# Designing a minibinder against a Clupeocephala sulfotransferase

Target, a sulfotransferase from Clupeocephala (possibly a single domain): MSSSSYIEYHGLLLHHTAHTAESLEYAENFSVEDTDVFAVTYPKSGSVWMQEILPLVLNGGDLTPIKTIPNWDRVPWLEEIRLAQVVDQLASPRGLMSHFTYNLMPPSFHTSKAKVIYVMRNPKDVLVSSYYFHQMASFLEDPGTFDEFMEKFLEGRVLFGKWTDHIKSWKRAELGDRILFITYEEMVQVNI

Starting binder: MRIEIRELEDIDGNYYRLVMVYDDDGKLIKFKFRFISAHGFEFTYKSDNPDELEYVLVRELLL

Modelled complex:
Amino acid sequence: MSSSSYIEYHGLLLHHTAHTAESLEYAENFSVEDTDVFAVTYPKSGSVWMQEILPLVLNGGDLTPIKTIPNWDRVPWLEEIRLAQVVDQLASPRGLMSHFTYNLMPPSFHTSKAKVIYVMRNPKDVLVSSYYFHQMASFLEDPGTFDEFMEKFLEGRVLFGKWTDHIKSWKRAELGDRILFITYEEMVQVNI
Amino acid sequence: MRIEIRELEDIDGNYYRLVMVYDDDGKLIKFKFRFISAHGFEFTYKSDNPDELEYVLVRELLL
Repeated sequence: MSSSSYIEYHGLLLHHTAHTAESLEYAENFSVEDTDVFAVTYPKSGSVWMQEILPLVLNGGDLTPIKTIPNWDRVPWLEEIRLAQVVDQLASPRGLMSHFTYNLMPPSFHTSKAKVIYVMRNPKDVLVSSYYFHQMASFLEDPGTFDEFMEKFLEGRVLFGKWTDHIKSWKRAELGDRILFITYEEMVQVNI
Repeated sequence: MRIEIRELEDIDGNYYRLVMVYDDDGKLIKFKFRFISAHGFEFTYKSDNPDELEYVLVRELLL
């Protein structure tokens, strides 16, 4: 990936099309509500599933939003450029998503009662899923060979940094019963 | 005018289809992106602004 495509934000690599200084400042100043639920993942770890499931959990099983509203608007992404446009349209309780490490969550999150569902996934499957998507989109940035991409992944030279650092950040969080850890593999087996 | 189609079924059973339309000079002029989740939920993003393509793909890369 070219250096002109990336921003560095508190040690994380982010992509300039999805994040700006303005949107990152908005996310930092975001007012978290006590009824908010955040689906947090490292990339390619189950966000699609969470964007389908979380609205159902919050609205008592009504499929209408999933069938009619794009995933981008149903469970908005905290740190992305579109958050301010879409979040005001959500009714409480709000379902939100993020790829942030724990320390980058907005200050209001830490003083709120908001809950987190953290979804983990086998890192080999994260790597494979990410590699194949990069290959489909190779005209933007060629991932190279699988071994070349794997080296970047293991070193954290990918969007949102090292997989291990991301998980350690959330596992070390002192959130008590505000956080639920699940695996993508468990979630698929429940057949929601 | 040339049309390029790219498709992917990922390891999770999600399906992606990208249709790109180029003018005679090889410049991207519009695109259509279709996503179908493993559960059959879907959306389509259609744009006459080629600058939006990178954003759309970056979003999907991160899911």

All structures and binding outcomes here are computed predictions, and none comes from an assay.

## The helix and the first two strands

With the binder's Leu8 changed to Met, Glu54 to Lys and Tyr55 to Lys, is the variant a better binder than the baseline (the best design so far, here the starting one)?

Result: No, it is predicted to be poorer. Met8 keeps leucine's partners on the first strand. On the helix, however, the lysines give up hydrogen bonds to target His15 and Glu80, and the tyrosine's packing on target Ile81 and Arg82 goes too. The helix losses are the likelier cause.

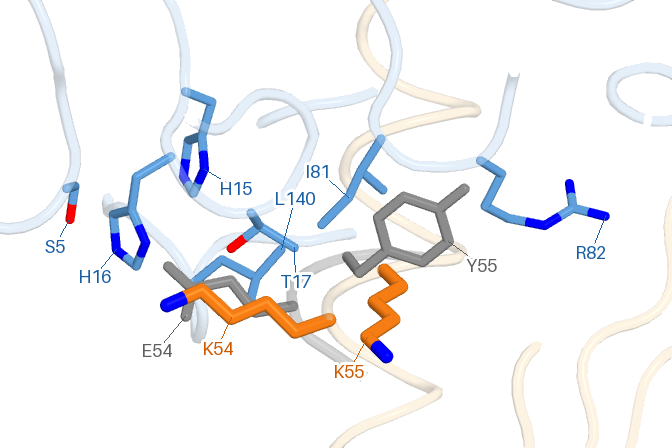
Glu54 to Lys and Tyr55 to Lys near target His15, Thr17, Ile81 and Arg82, with old side chains gray, new ones orange and target residues blue. These views use one predicted model apiece and draw its polar contacts as dashes; the text counts only contacts that most of the models share.

Is binding preserved when Leu8 goes to Val, Glu54 to Thr and Leu57 to Arg?

Result: No, predicted binding is greatly reduced. The model cannot place this variant reliably, so its contacts are unknown. Leu57 lies against target Phe133, Phe139 and Leu140, a greasy site that would plausibly resist a charge, but any of the replacements could contribute.

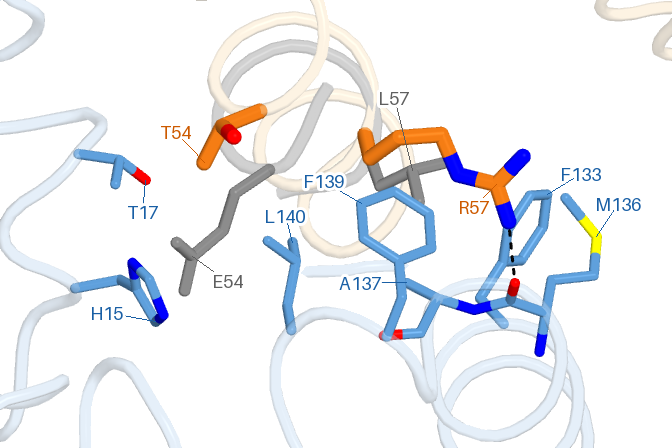
Leu57 to Arg and Glu54 to Thr, with target His15, Phe133, Phe139 and Leu140.

If Leu18, on the second strand, were changed to Ser, would the binder lose grip?

Result: Yes, its grip is expected to loosen. Leucine covers the ring of target Phe139, whereas the small, polar serine finds no lasting partner. Binder Arg6 also leaves that ring, which suggests that nonpolar cover here matters.

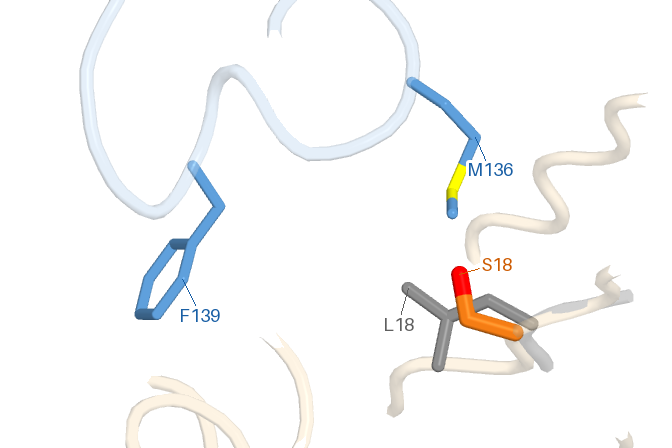
Leu18 to Ser beside target Met136 and Phe139.

Does Leu61 to Met, on the helix, make a better binder?

Result: Yes, it is predicted to bind better, and it becomes the baseline. Both side chains rest on target Phe133 and His134, so the contacts do not explain the gain. Flexible methionine may simply fit these rings more comfortably.

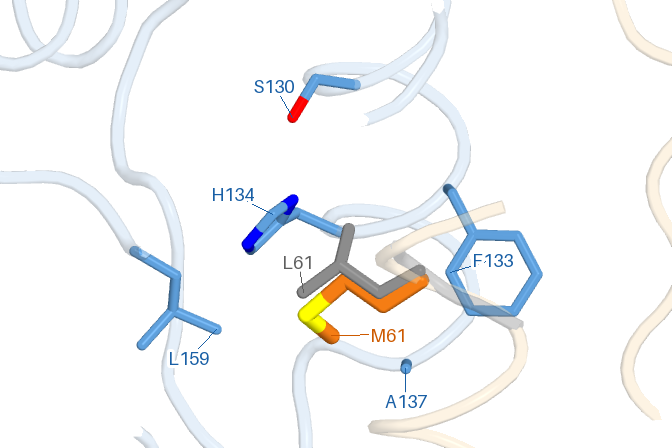
Leu61 to Met beside target Phe133 and His134.

## The fourth strand and the helix

Is binding preserved with Phe41 to Ser, on the fourth strand?

Result: Yes, it is essentially preserved in the prediction, and the baseline stays. Packing on target Ile66 and Lys67 disappears. Serine forms a hydrogen bond to target Glu52, while binder His39 loses its own. The ring appears dispensable.

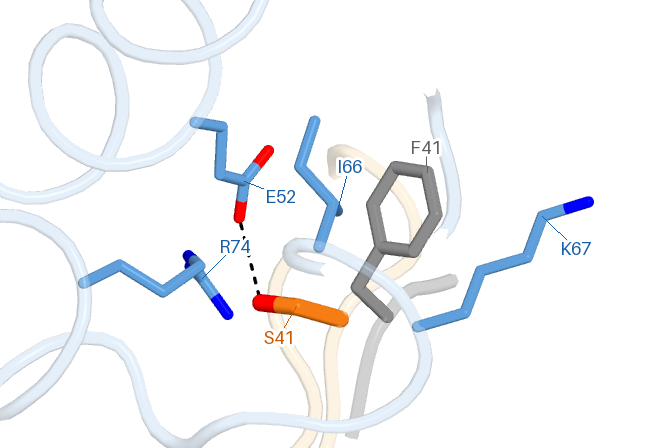
Phe41 to Ser among target Glu52, Ile66, Lys67 and Arg74.

Would Glu60 to Gln, on the helix, cost the binder grip?

Result: No, its modelled grip tightens, and Gln60 joins Met61 in the baseline. The residue still packs on target Phe133, and now hydrogen-bonds to target Asn71 and, through its backbone, to Lys44. Binder Glu42 also pairs backbones with target Lys67. A neutral amide may be easier to bury here than a carboxylate.

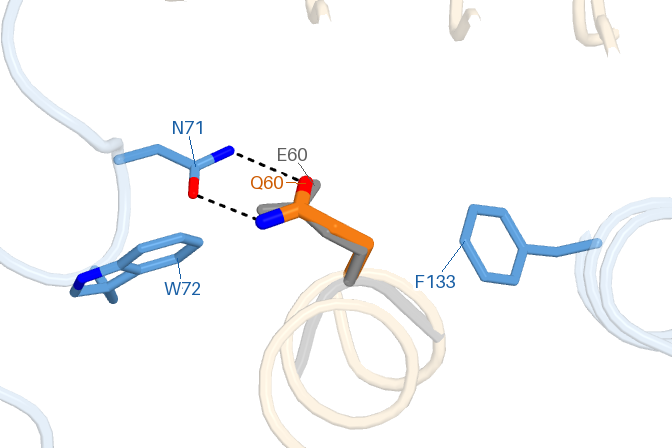
Glu60 to Gln with target Asn71, Trp72 and Phe133.

Is the variant with Glu54 to Asp a better binder?

Result: No, it is computed to be poorer. Aspartate keeps the charge but is one carbon shorter. It retains target Leu140 while losing the hydrogen bond to His15 and the packing on His15 and Thr17. Charge alone is evidently insufficient, and reach probably counts.

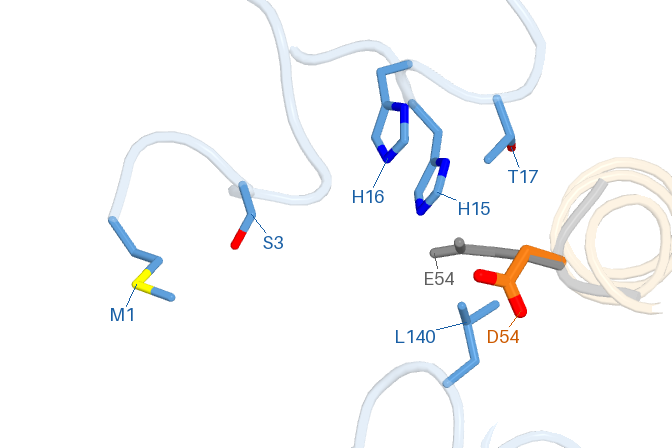
Glu54 to Asp near target His15, Thr17 and Leu140.

## The loop around Asp12 and the strands

Does binding survive Leu8 to Ile, Asp12 to Gly and Phe43 to Leu?

Result: No, predicted binding falls sharply. Glycine forfeits the loop's salt bridge to target Arg121 and hydrogen bond to Tyr184. Ile8 loses target Phe133. On the fourth strand, Leu43 keeps only target Trp72, where phenylalanine also covers Ile69, Pro70 and Asn71. The blame cannot be apportioned.

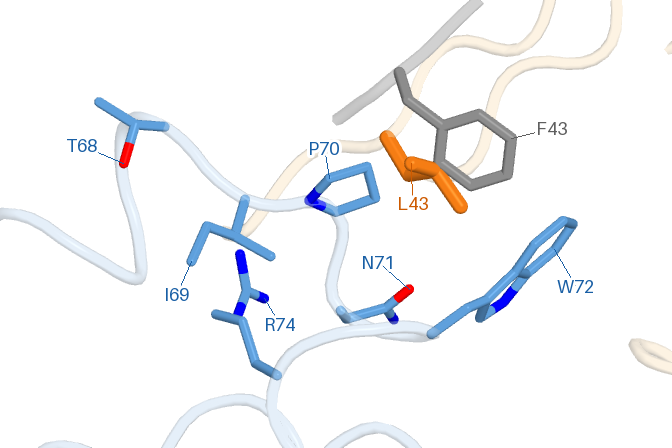
Phe43 to Leu beside target Ile69, Pro70, Asn71 and Trp72.

Would a variant with Ile11 to Tyr, Glu42 to Asp and Glu54 to Arg lose grip?

Result: Yes, a looser grip is predicted. Tyr11 adds a hydrogen bond to target Asp125, and Arg54 a salt bridge to target Glu141. Against that, Arg54 abandons target His15, Asp42 loses the backbone bond to target Lys67, and binder Asp12 leaves target Tyr184. The new contacts apparently do not repay the old.

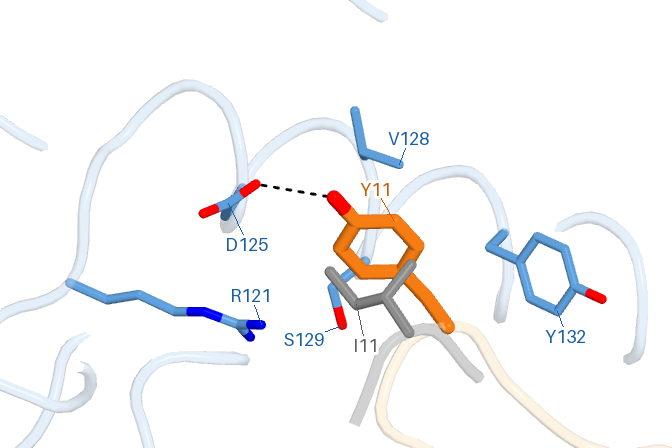
Ile11 to Tyr with target Asp125, Val128, Ser129 and Tyr132.

Does Asp12 to Ile, alone, give a better binder?

Result: No, it is predicted to be far poorer. Isoleucine only grazes target Arg121 and Ser129, and can supply neither the salt bridge to Arg121 nor the hydrogen bond to Tyr184. This points to Asp12 as an anchor, and its loss could account for much of the drop in the Gly12 variant.

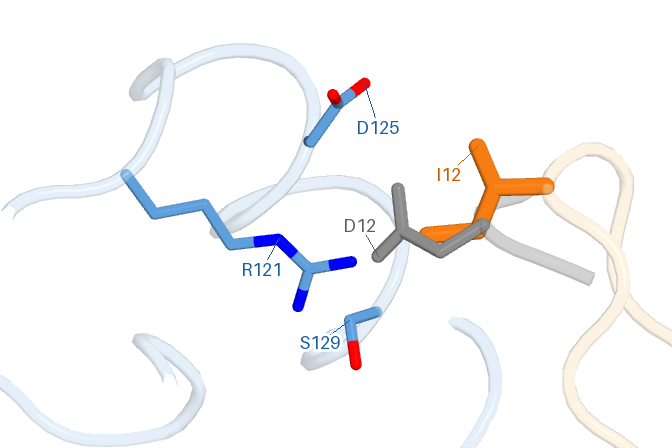
Asp12 to Ile near target Arg121, Asp125 and Ser129, with the old binder overlaid on the new pose.

## The helix, its tail and the sheet beside it

Is binding preserved with Phe41 to Leu, Glu54 to Arg and Leu63 to Phe?

Result: No, the model shows it greatly reduced. Arg54 again misses target His15, and Leu41 loses target Ile66, Lys67 and Arg74. At the binder's C-terminus, Phe63 trades target Val48 and Asn71 for Trp77. Since serine is tolerated at 41, losing that ring is unlikely to be the whole explanation.

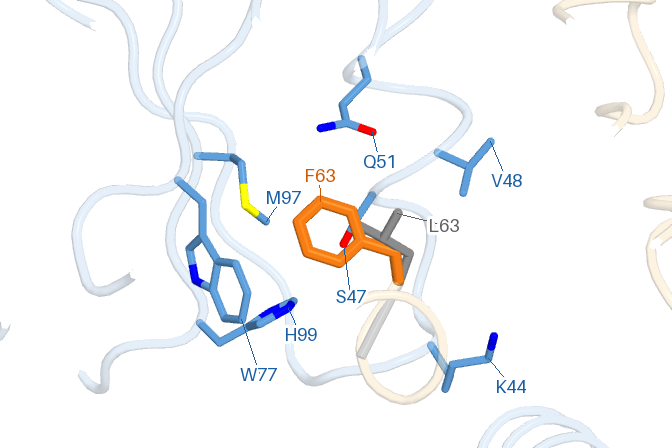
Leu63 to Phe among target Ser47, Val48, Gln51, Trp77 and Met97.

Would Asn14 to Pro, Val56 to Pro and Arg59 to Glu loosen the grip?

Result: No, the predicted grip stays about the same, and the baseline is retained. Pro14, on the second strand, packs on target Val48, while Pro56, in the helix, loses target Trp72. Glu59 sits near the like charge of target Glu80, arginine's salt-bridge partner, but pairs with target Arg82 instead. Gains and losses may cancel.

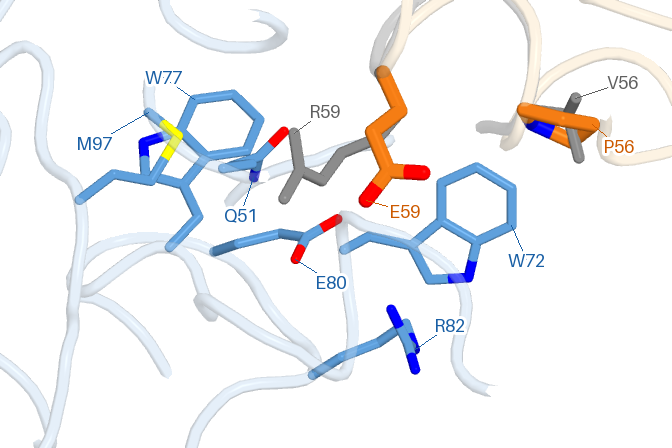
Arg59 to Glu and Val56 to Pro near target Trp72, Trp77, Glu80 and Arg82.

Do Arg6 to Ile, Phe43 to Tyr and Leu63 to Asp make a better binder?

Result: No, a poorer one is predicted. Ile6, on the first strand, keeps its packing but loses hydrogen bonds to target Ser138 and the Met136 backbone. Tyr43 slips off target Ile69 and Pro70. Asp63 makes hydrogen bonds around target Gly46, Ser47 and Val48, but leaves Gln51, Asn71 and Met97. No single cause is isolated.

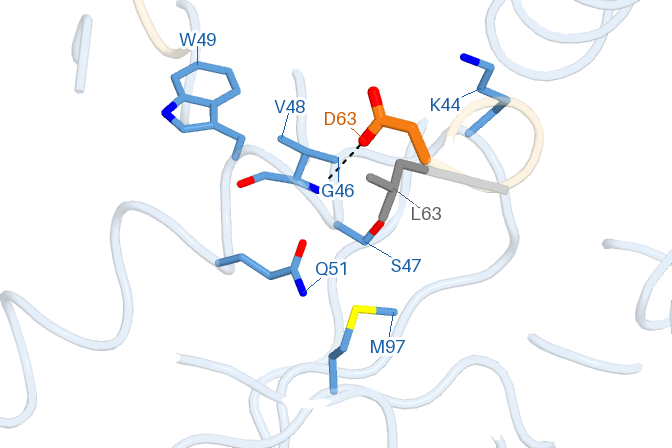
Leu63 to Asp beside target Lys44, Gly46, Ser47 and Val48.

Is binding maintained with Phe43 to Lys?

Result: No, it is expected to weaken. Lysine still touches target Trp72 and gains a hydrogen bond to Gln51, but releases Ile69, Pro70 and Asn71. Leucine and tyrosine here also lose Ile69 and Pro70, so this target loop seems to suit phenylalanine's flat, wholly nonpolar ring.

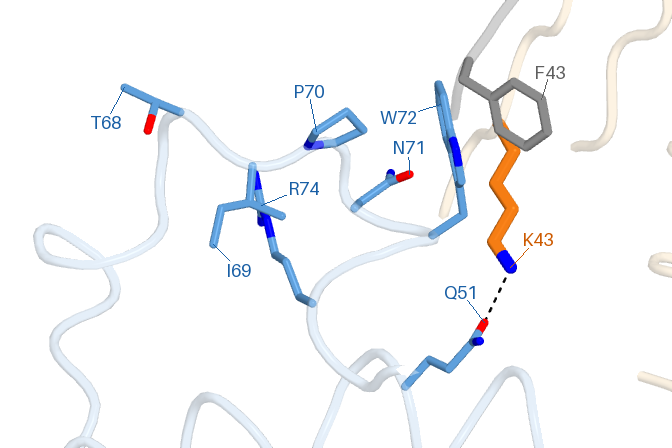
Phe43 to Lys with target Gln51, Ile69, Pro70 and Trp72.

Would Phe41 to Ser cost any grip now that the baseline carries Gln60?

Result: No, the computed grip is again about the same, and Phe41 stays. Serine hydrogen-bonds to target Glu52 and gives up Ile66, Lys67 and Arg74. The polar bond may offset the lost packing.

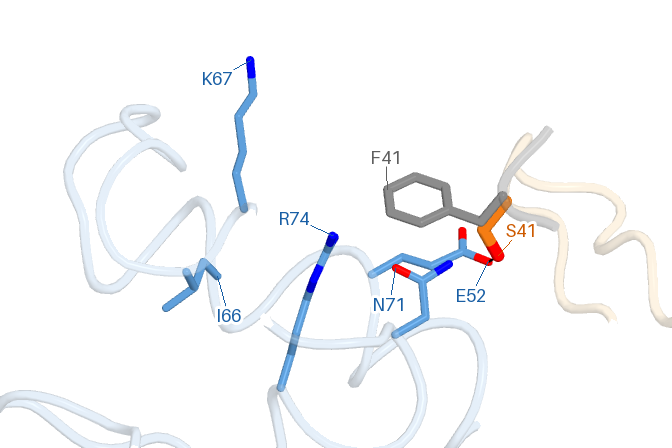
Phe41 to Ser near target Glu52, Ile66, Lys67 and Arg74.

Is the variant with Phe33 to Tyr, Arg59 to Met and Leu63 to Glu a better binder?

Result: Yes, it is predicted to be better, and all three replacements enter the baseline. Tyr33, on the third strand, only brushes target Phe133. Met59 keeps target Trp72 and Trp77 and packs on Glu80 in place of the salt bridge. Glu63 hydrogen-bonds to target Gln51, Asn71 and Trp77, partners that the shorter Asp63 does not bond to. That network is an attractive explanation, but it is never tested alone.

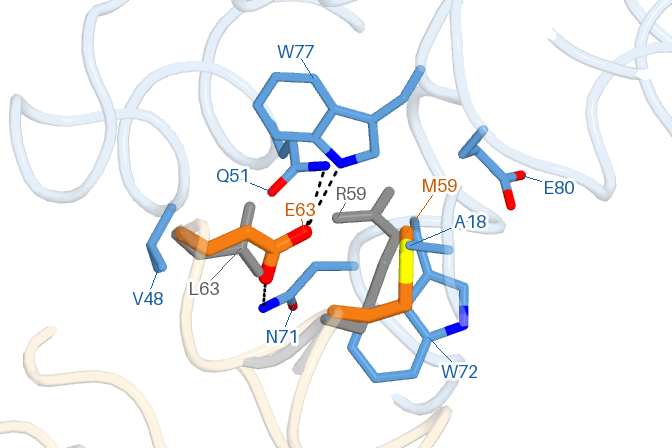
Leu63 to Glu and Arg59 to Met among target Gln51, Asn71, Trp72, Trp77 and Glu80.

Is binding preserved with His39 to Val, Phe41 to Asp and Glu54 to Asn?

Result: No, a large reduction is predicted. Val39, in a loop, cannot keep histidine's hydrogen bond to target Glu52. Asp41 gains a salt bridge to target Arg74 but brings a negative charge close to Glu52. Asn54, like aspartate before it, reaches only target Leu140. Repulsion and lost contacts may both contribute.

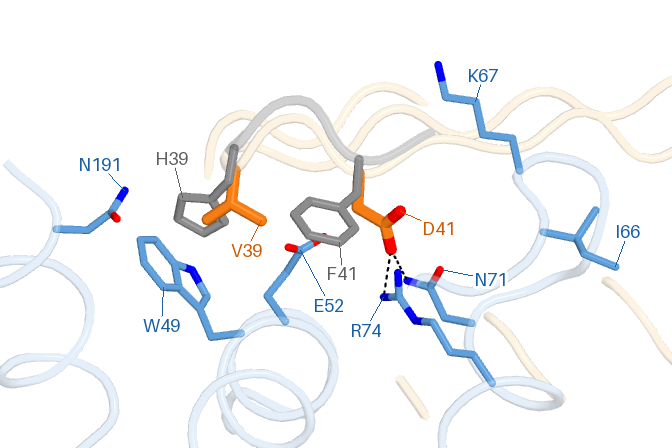
Phe41 to Asp and His39 to Val near target Trp49, Glu52 and Arg74.

## What this target wants

The best design carries Phe33 to Tyr, Arg59 to Met, Glu60 to Gln, Leu61 to Met and Leu63 to Glu. It is predicted to bind far better than the start, with a confidently modelled interface.

Best design: MRIEIRELEDIDGNYYRLVMVYDDDGKLIKFKYRFISAHGFEFTYKSDNPDELEYVLVMQMLE

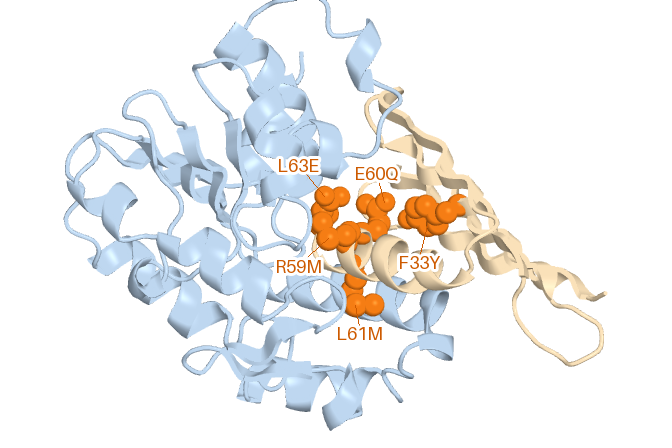
The whole complex, with the target pale blue, the binder pale orange and side chains that differ from the start as orange spheres.

The predictions favor keeping two binder acids: Asp12 against target Arg121 and Tyr184, and Glu54 against target His15 and Thr17. Every variant that replaces either fares worse. They also favor nonpolar cover, with binder Leu18 and probably Leu57 on target Phe139, and Phe43 on target Ile69, Pro70 and Trp72.

On the binder's helix, they favor neutral Gln60 and flexible Met61 against target Phe133. Met59 on the target's tryptophans and Glu63 among its hydrogen-bond donors are supported only as a group with Tyr33. Position 41 accepts either phenylalanine or serine.

The changes to avoid, by these predictions, are removing the acid at 12, shortening or reversing the one at 54, and trading the packing at 18 or 43 for a polar side chain.